# Reading a minibinder's interface with a PadR family regulator

The target was a PadR family transcriptional regulator from Streptomycetaceae: MEETSAPRAQWLRGVLDMCLLALMAEAPIYGYEMAVRLGEVGLDVADGSIYPALARLRKRQLVEVERRTGGGGPARTYYRPSAAGFQMLRSWTRDWNEFATSIGSIVTRTAGKES

The starting design was a 74-residue minibinder: SLSPEEWAEILAALLAFFREPGLTDDDADRAFEAAFERARRLLGIESDSSQPTEEQMDQMDEIYEVFWEELRRQ

The site centered on a target helix carrying Tyr51, Leu54 and Ala55, followed by the positively charged Arg56, Arg58 and Lys59. Nearby lay Tyr32, a loop bearing Asp47, and strands with Arg67, Arg76 and Thr77. The binder met this surface mainly with its second and third helices.

All structures and binding effects here were computed, not measured. Each variant carried swaps in the binder and was compared with the parent, the best design up to that point.

## Around the target's Tyr51

The first swap was phenylalanine 36 to methionine, in helix 2, where the ring had rested against the target's Tyr51. The variant was predicted to bind about as well as the parent and was not kept. Methionine made the same contact, suggesting that a flexible nonpolar chain could stand in for the ring.

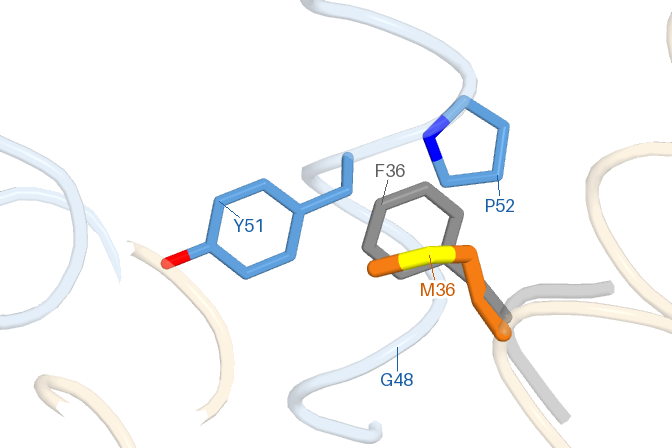
Phenylalanine 36 to methionine near the target's Gly48, Tyr51 and Pro52, with the old side chain gray, the new one orange and target residues blue. Each close-up shows one of several predicted models, with close polar atoms joined by dashes; the text follows the consensus of the predictions, so the two can differ.

Next came tyrosine 64 to phenylalanine, in helix 3. The tyrosine had packed on the target's Tyr51, Leu54 and Ala55, hydrogen bonding to the backbone of the latter two. The variant was expected to bind more avidly and became the parent. Phenylalanine kept the packing and added the target's Arg58. Burying a hydroxyl means stripping away water, and those hydrogen bonds may not have repaid the cost.

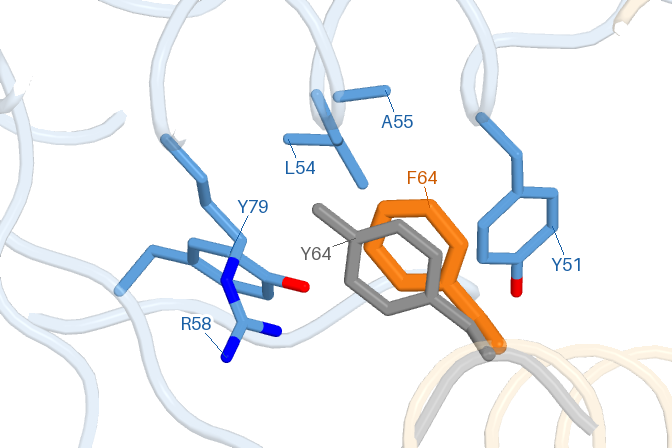
Tyrosine 64 to phenylalanine beside the target's Tyr51, Leu54, Ala55 and Arg58.

One variant combined tryptophan 7 to arginine, glutamate 37 to arginine and methionine 60 to leucine. Only Met60, in helix 3, had a steady contact, with the target's Tyr51. Predicted affinity was higher, and all three swaps were carried forward. Leu60 still packed there, neither arginine engaged the target, and the binder's Asp25 gained a salt bridge to the target's Lys59. No single swap could be credited.

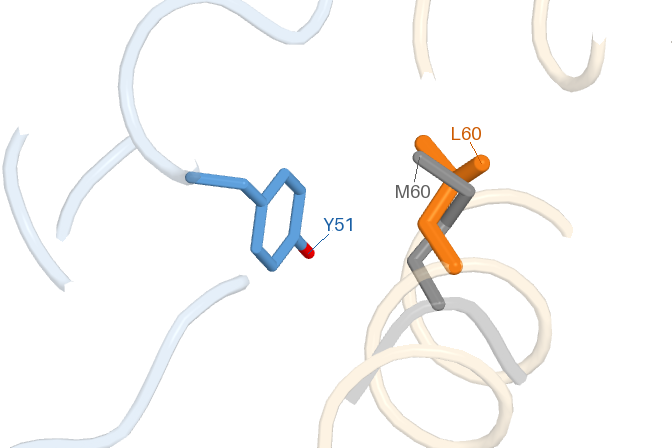
Methionine 60 to leucine beside the target's Tyr51.

## Charged residues around the rim

Aspartate 29 to glutamate lengthened a helix 2 side chain that had packed and formed a salt bridge with the target's Arg56. This binder was modelled to stick as well as the parent, which stayed. Glu29 lost the packing but kept the bridge, so charge probably mattered more than length.

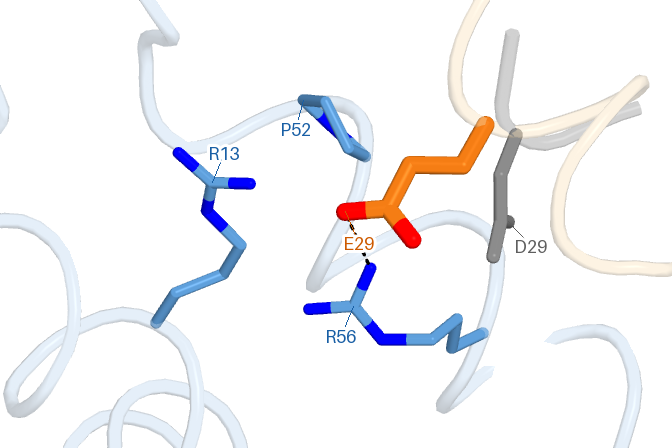
Aspartate 29 to glutamate near the target's Arg13, Pro52 and Arg56.

Alanine 28 to valine came with serine 50 to aspartate and glutamine 59 to glutamate. In helix 2, Ala28 had grazed the target's Lys59; the loop residue Ser50 had brushed its Asp44 and Ala46; Gln59 had no steady partner. The predicted hold was about as tight as before, and the parent stood. Val28 still only grazed the lysine, and neither new acid found a partner, which may explain the indifference.

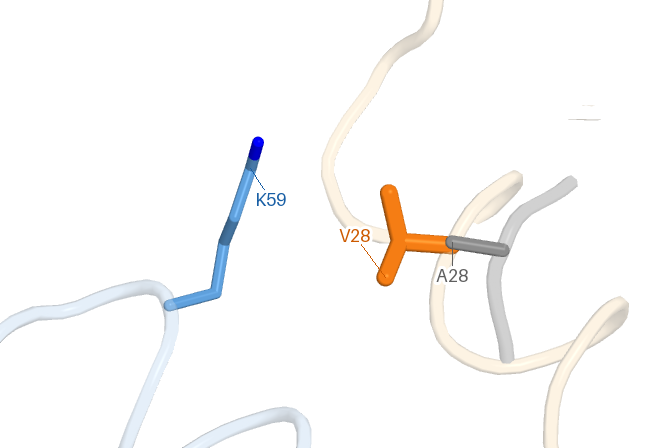
Alanine 28 to valine beside the target's Lys59.

Arginine 40 to isoleucine, glutamate 54 to leucine and glutamate 65 to leucine were tried together. Arg40, in helix 2, had hydrogen bonded to the target's Asp47 backbone. In helix 3, Glu54 and Glu65 had formed salt bridges with the target's Arg76 and Arg58, respectively. Predicted binding was far worse. The leucines still packed against the target and Ile40 barely reached it, but those polar bonds were gone. Nonpolar contact seemed a poor replacement for charge pairing.

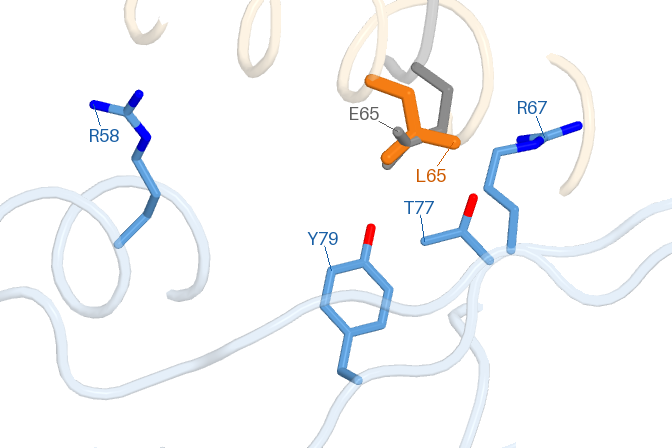
Glutamate 65 to leucine near the target's Arg58, Arg67, Thr77 and Tyr79.

## Along the target's central helix

Phenylalanine 32 to leucine was paired with phenylalanine 64 to isoleucine. The first ring had covered the target's Pro52 and Ala55, the second its Tyr51, Leu54 and Ala55. The variant was predicted to bind worse. Leu32 kept its contacts, whereas Ile64 reached only Tyr51. The shorter, branched chain at 64 was the likelier cause, though it was not tested alone.

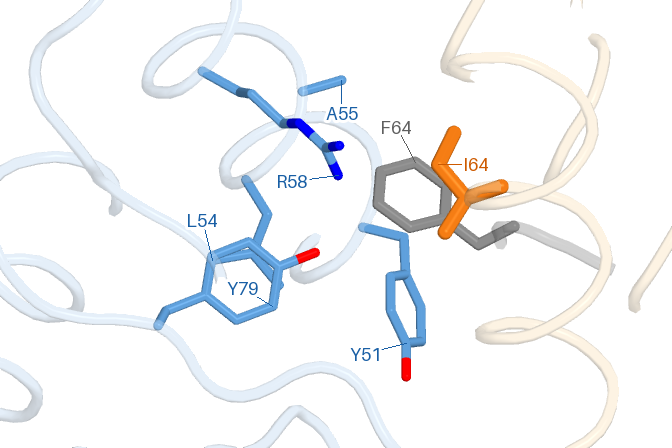
Phenylalanine 64 to isoleucine near the target's Tyr51, Leu54, Ala55 and Arg58.

Alanine 28 to valine returned, now with arginine 72 to glutamate. Ala28 had skimmed the target's Lys59, and Arg72, late in helix 3, had no lasting contact. The variant was expected to bind more avidly and became the parent. Its contacts were essentially unchanged and did not explain the gain. A more negative binder might have suited this positive surface, although the earlier valine variant had added acids elsewhere without benefit.

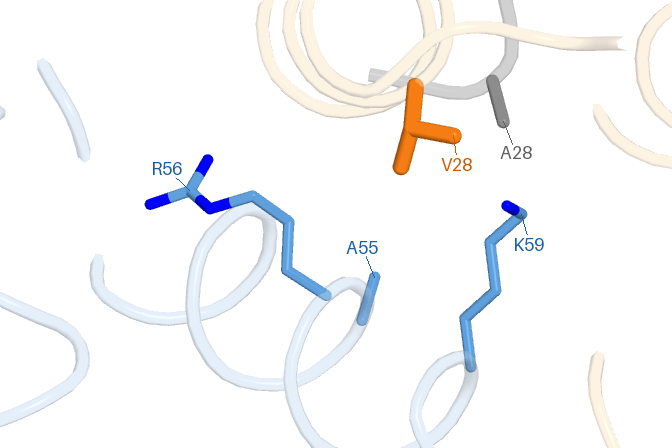
Alanine 28 to valine near the target's Ala55, Arg56 and Lys59.

Phenylalanine 64 to valine and glutamate 65 to aspartate shortened two neighbors. Phe64 had spanned the target's Tyr51, Leu54, Ala55 and Arg58, and Glu65 had paired with that arginine. Computed affinity was far lower. Val64 touched only Tyr51, while Asp65 turned to the target's Arg67 and Thr77. Both had let go of Arg58, and lost reach was a plausible cause.

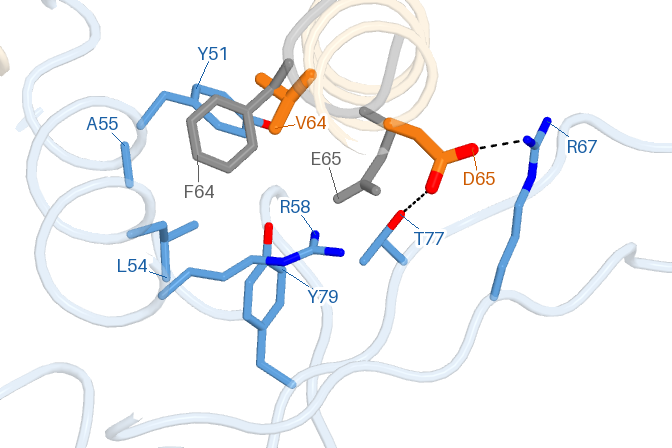
Phenylalanine 64 to valine and glutamate 65 to aspartate near the target's Tyr51, Leu54, Ala55, Arg58 and Arg67.

Valine 28 to methionine extended a side chain that had only just met the target's Lys59. This binder was predicted to stick about as well as the parent and was set aside. Met28 packed on the target's Ala55, Arg56 and Lys59, but the binder's Glu33 lost a salt bridge to the target's Arg13. Extra contact at this edge apparently brought no net benefit.

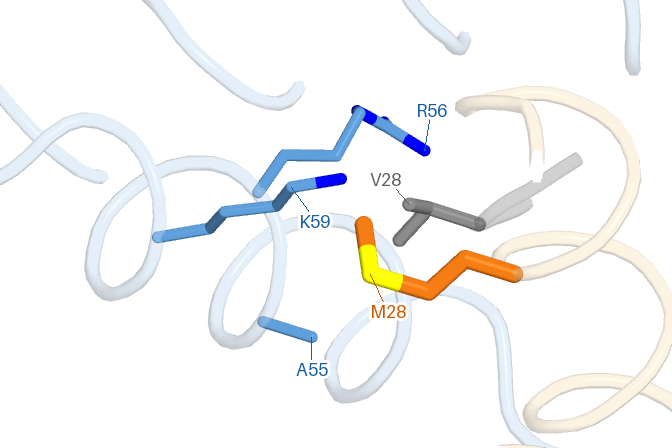
Valine 28 to methionine beside the target's Ala55, Arg56 and Lys59.

## Behind the interface and back to Tyr51

Leucine 14 to phenylalanine changed a helix 1 residue with no steady target contact. The modelled hold was looser than the parent's. Phe14 did not engage the target either, but the binder's Glu62 lost its salt bridge to the target's Arg67. Any effect was presumably indirect, perhaps through how the binder's helices packed.

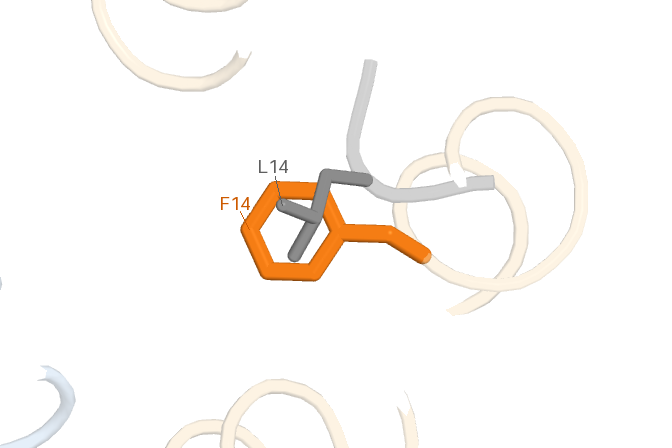
Leucine 14 to phenylalanine, with no target residue close enough to be drawn.

Phenylalanine 36 to leucine came with aspartate 61 to glutamate. Both old residues had packed on the target's Tyr51, and Asp61, in helix 3, had also hydrogen bonded to it. Predicted binding was far worse. The packing survived, but Glu61 bonded to the target's Gly31 backbone instead. Since position 36 had tolerated methionine, the longer acid was the stronger suspect, though leucine was not cleared.

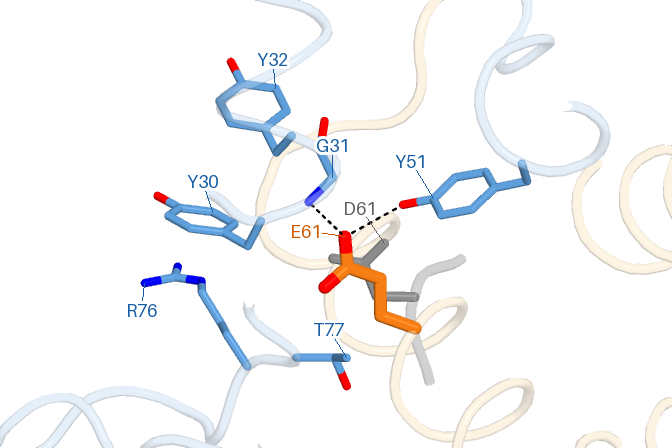
Aspartate 61 to glutamate near the target's Gly31, Tyr32, Tyr51 and Thr77.

Methionine 57 to phenylalanine accompanied phenylalanine 64 to histidine. Met57, in helix 3, had nestled against the target's Gly31, Tyr32 and Tyr51, while Phe64 had covered its Tyr51, Leu54, Ala55 and Arg58. The variant was predicted to bind far worse. Phe57 extended to the target's Ala35 and Asp47, but His64 retained only Tyr51, hydrogen bonding to its backbone. A polar ring may have suited that patch poorly, or Phe57 may have crowded its own.

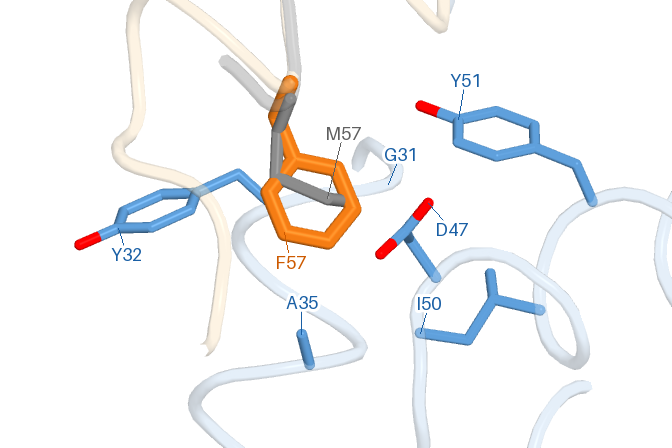
Methionine 57 to phenylalanine among the target's Gly31, Tyr32, Ala35, Asp47, Ile50 and Tyr51.

Leucine 14 to phenylalanine and phenylalanine 36 to methionine reappeared alongside phenylalanine 67 to leucine, in helix 3. Of the old residues, only Phe36 had steadily touched the target, at Tyr51. The variant was expected to bind more avidly, and all three swaps were kept. Met36 preserved that contact, and the binder's Trp68 gained the target's Lys59. Separately, Phe14 had hurt the prediction and Met36 had been neutral, so Leu67 or the combination may have improved internal packing. The contacts did not settle it.

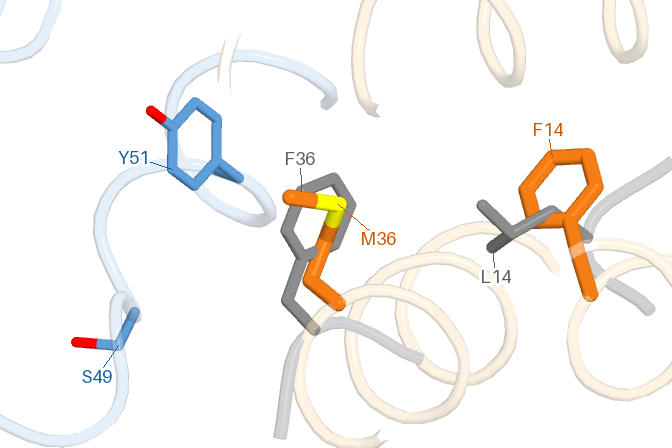
Phenylalanine 36 to methionine and leucine 14 to phenylalanine, with the target's Ser49 and Tyr51.

## The face of helix 3

Glutamate 54 to glutamine, aspartate 61 to glutamine and tryptophan 68 to histidine came next. The acids had bonded to the target's Arg76 and Tyr51, respectively, and Trp68 had lain across its Ala55, Arg58 and Lys59. Predicted affinity was far lower. Gln54 kept a hydrogen bond to the target's Tyr30 but lost the salt bridge, Gln61 shifted to its Thr77 and Tyr79, and His68 touched only Arg58. Lost charge and a smaller ring could both have contributed.

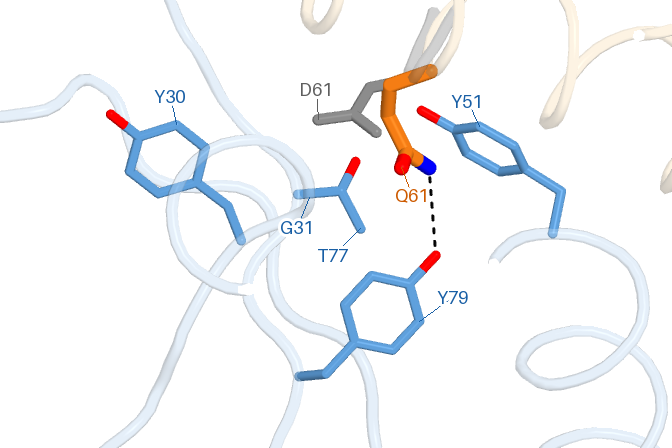
Aspartate 61 to glutamine near the target's Tyr51, Thr77 and Tyr79.

Another variant joined glutamate 54 to aspartate, phenylalanine 64 to valine and glutamate 65 to glutamine. The glutamates had paired with the target's Arg76 and Arg58, and Phe64 had packed around its Leu54. This binder was predicted to stick far worse. No reliable pose emerged, so new contacts could not be read. Disturbing two charge pairs and the central ring together was probably too much.

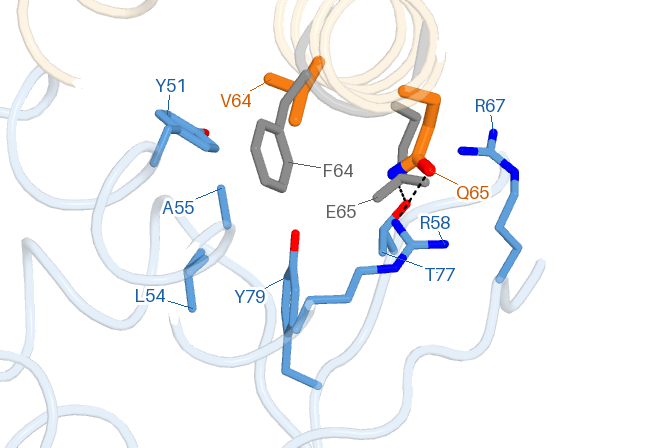
Glutamate 65 to glutamine and phenylalanine 64 to valine, with the target's Tyr51, Leu54, Arg58 and Thr77.

Serine 50 to histidine was combined with aspartate 61 to valine and glutamate 62 to tryptophan. Ser50 had brushed the target's Asp44, Asp61 had hydrogen bonded to its Tyr51, and Glu62 had paired with its Arg67. The computed hold was far looser. His50 found no steady partner, Val61 packed without the hydrogen bond, and Trp62 hardly met the arginine. Removing both acids was the likely cost.

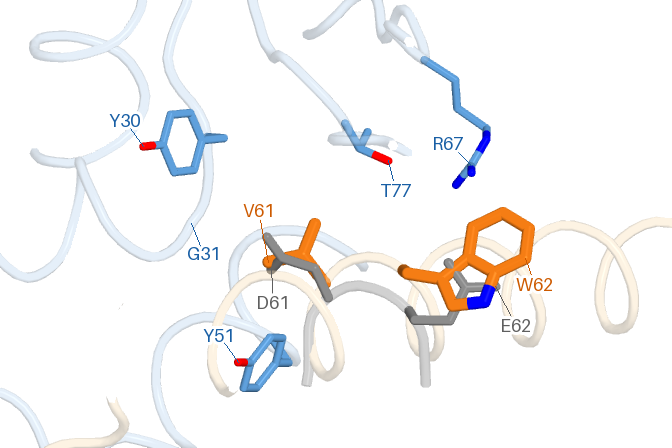
Aspartate 61 to valine and glutamate 62 to tryptophan near the target's Tyr51, Arg67 and Thr77.

## What the target wanted

The best design overall was the variant that brought together Phe14, Met36 and Leu67: SLSPEERAEILAAFLAFFREPGLTDDDVDRAFEAAMRRARRLLGIESDSSQPTEEQMDQLDEIFEVLWEELERQ

It also inherited Arg7, Val28, Arg37, Leu60, Phe64 and Glu72. It was predicted to bind far better than the starting design, with a confidently modelled interface.

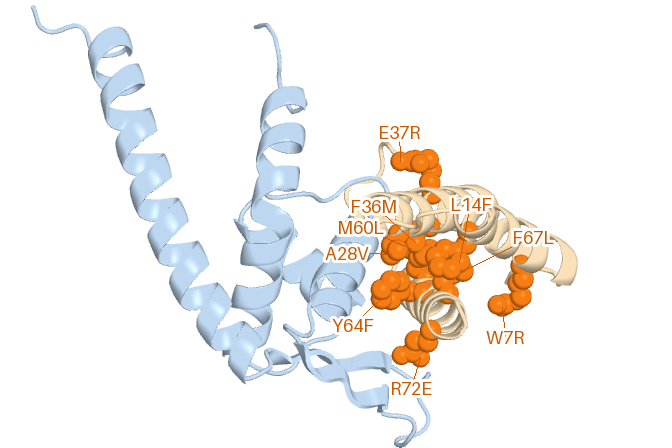
The final complex, with the target pale blue, the binder pale orange and side chains that differ from the start as orange spheres.

The predictions favored a nonpolar center. The binder's Met36, Met57, Leu60 and Phe64 gathered around the target's Tyr51, while its Phe32 and Trp68 covered the target's Ala55. Phenylalanine at 64 was the only swap to improve predicted binding on its own. Position 36 accepted a ring or methionine.

Around that center, the predictions favored acids of the right reach. The binder's Glu54, Glu62 and Glu65 paired with the target's Arg76, Arg67 and Arg58, respectively, and its Asp61 hydrogen bonded to the target's Tyr51. At binder position 29, either acid served the target's Arg56.

The changes to avoid were smaller or more polar side chains at binder position 64, and neutralizing or resizing the acids at 54, 61 and 65. Every such variant had weaker predicted binding, though most of these swaps came in combinations, so the warning applied to the pattern more firmly than to any one residue.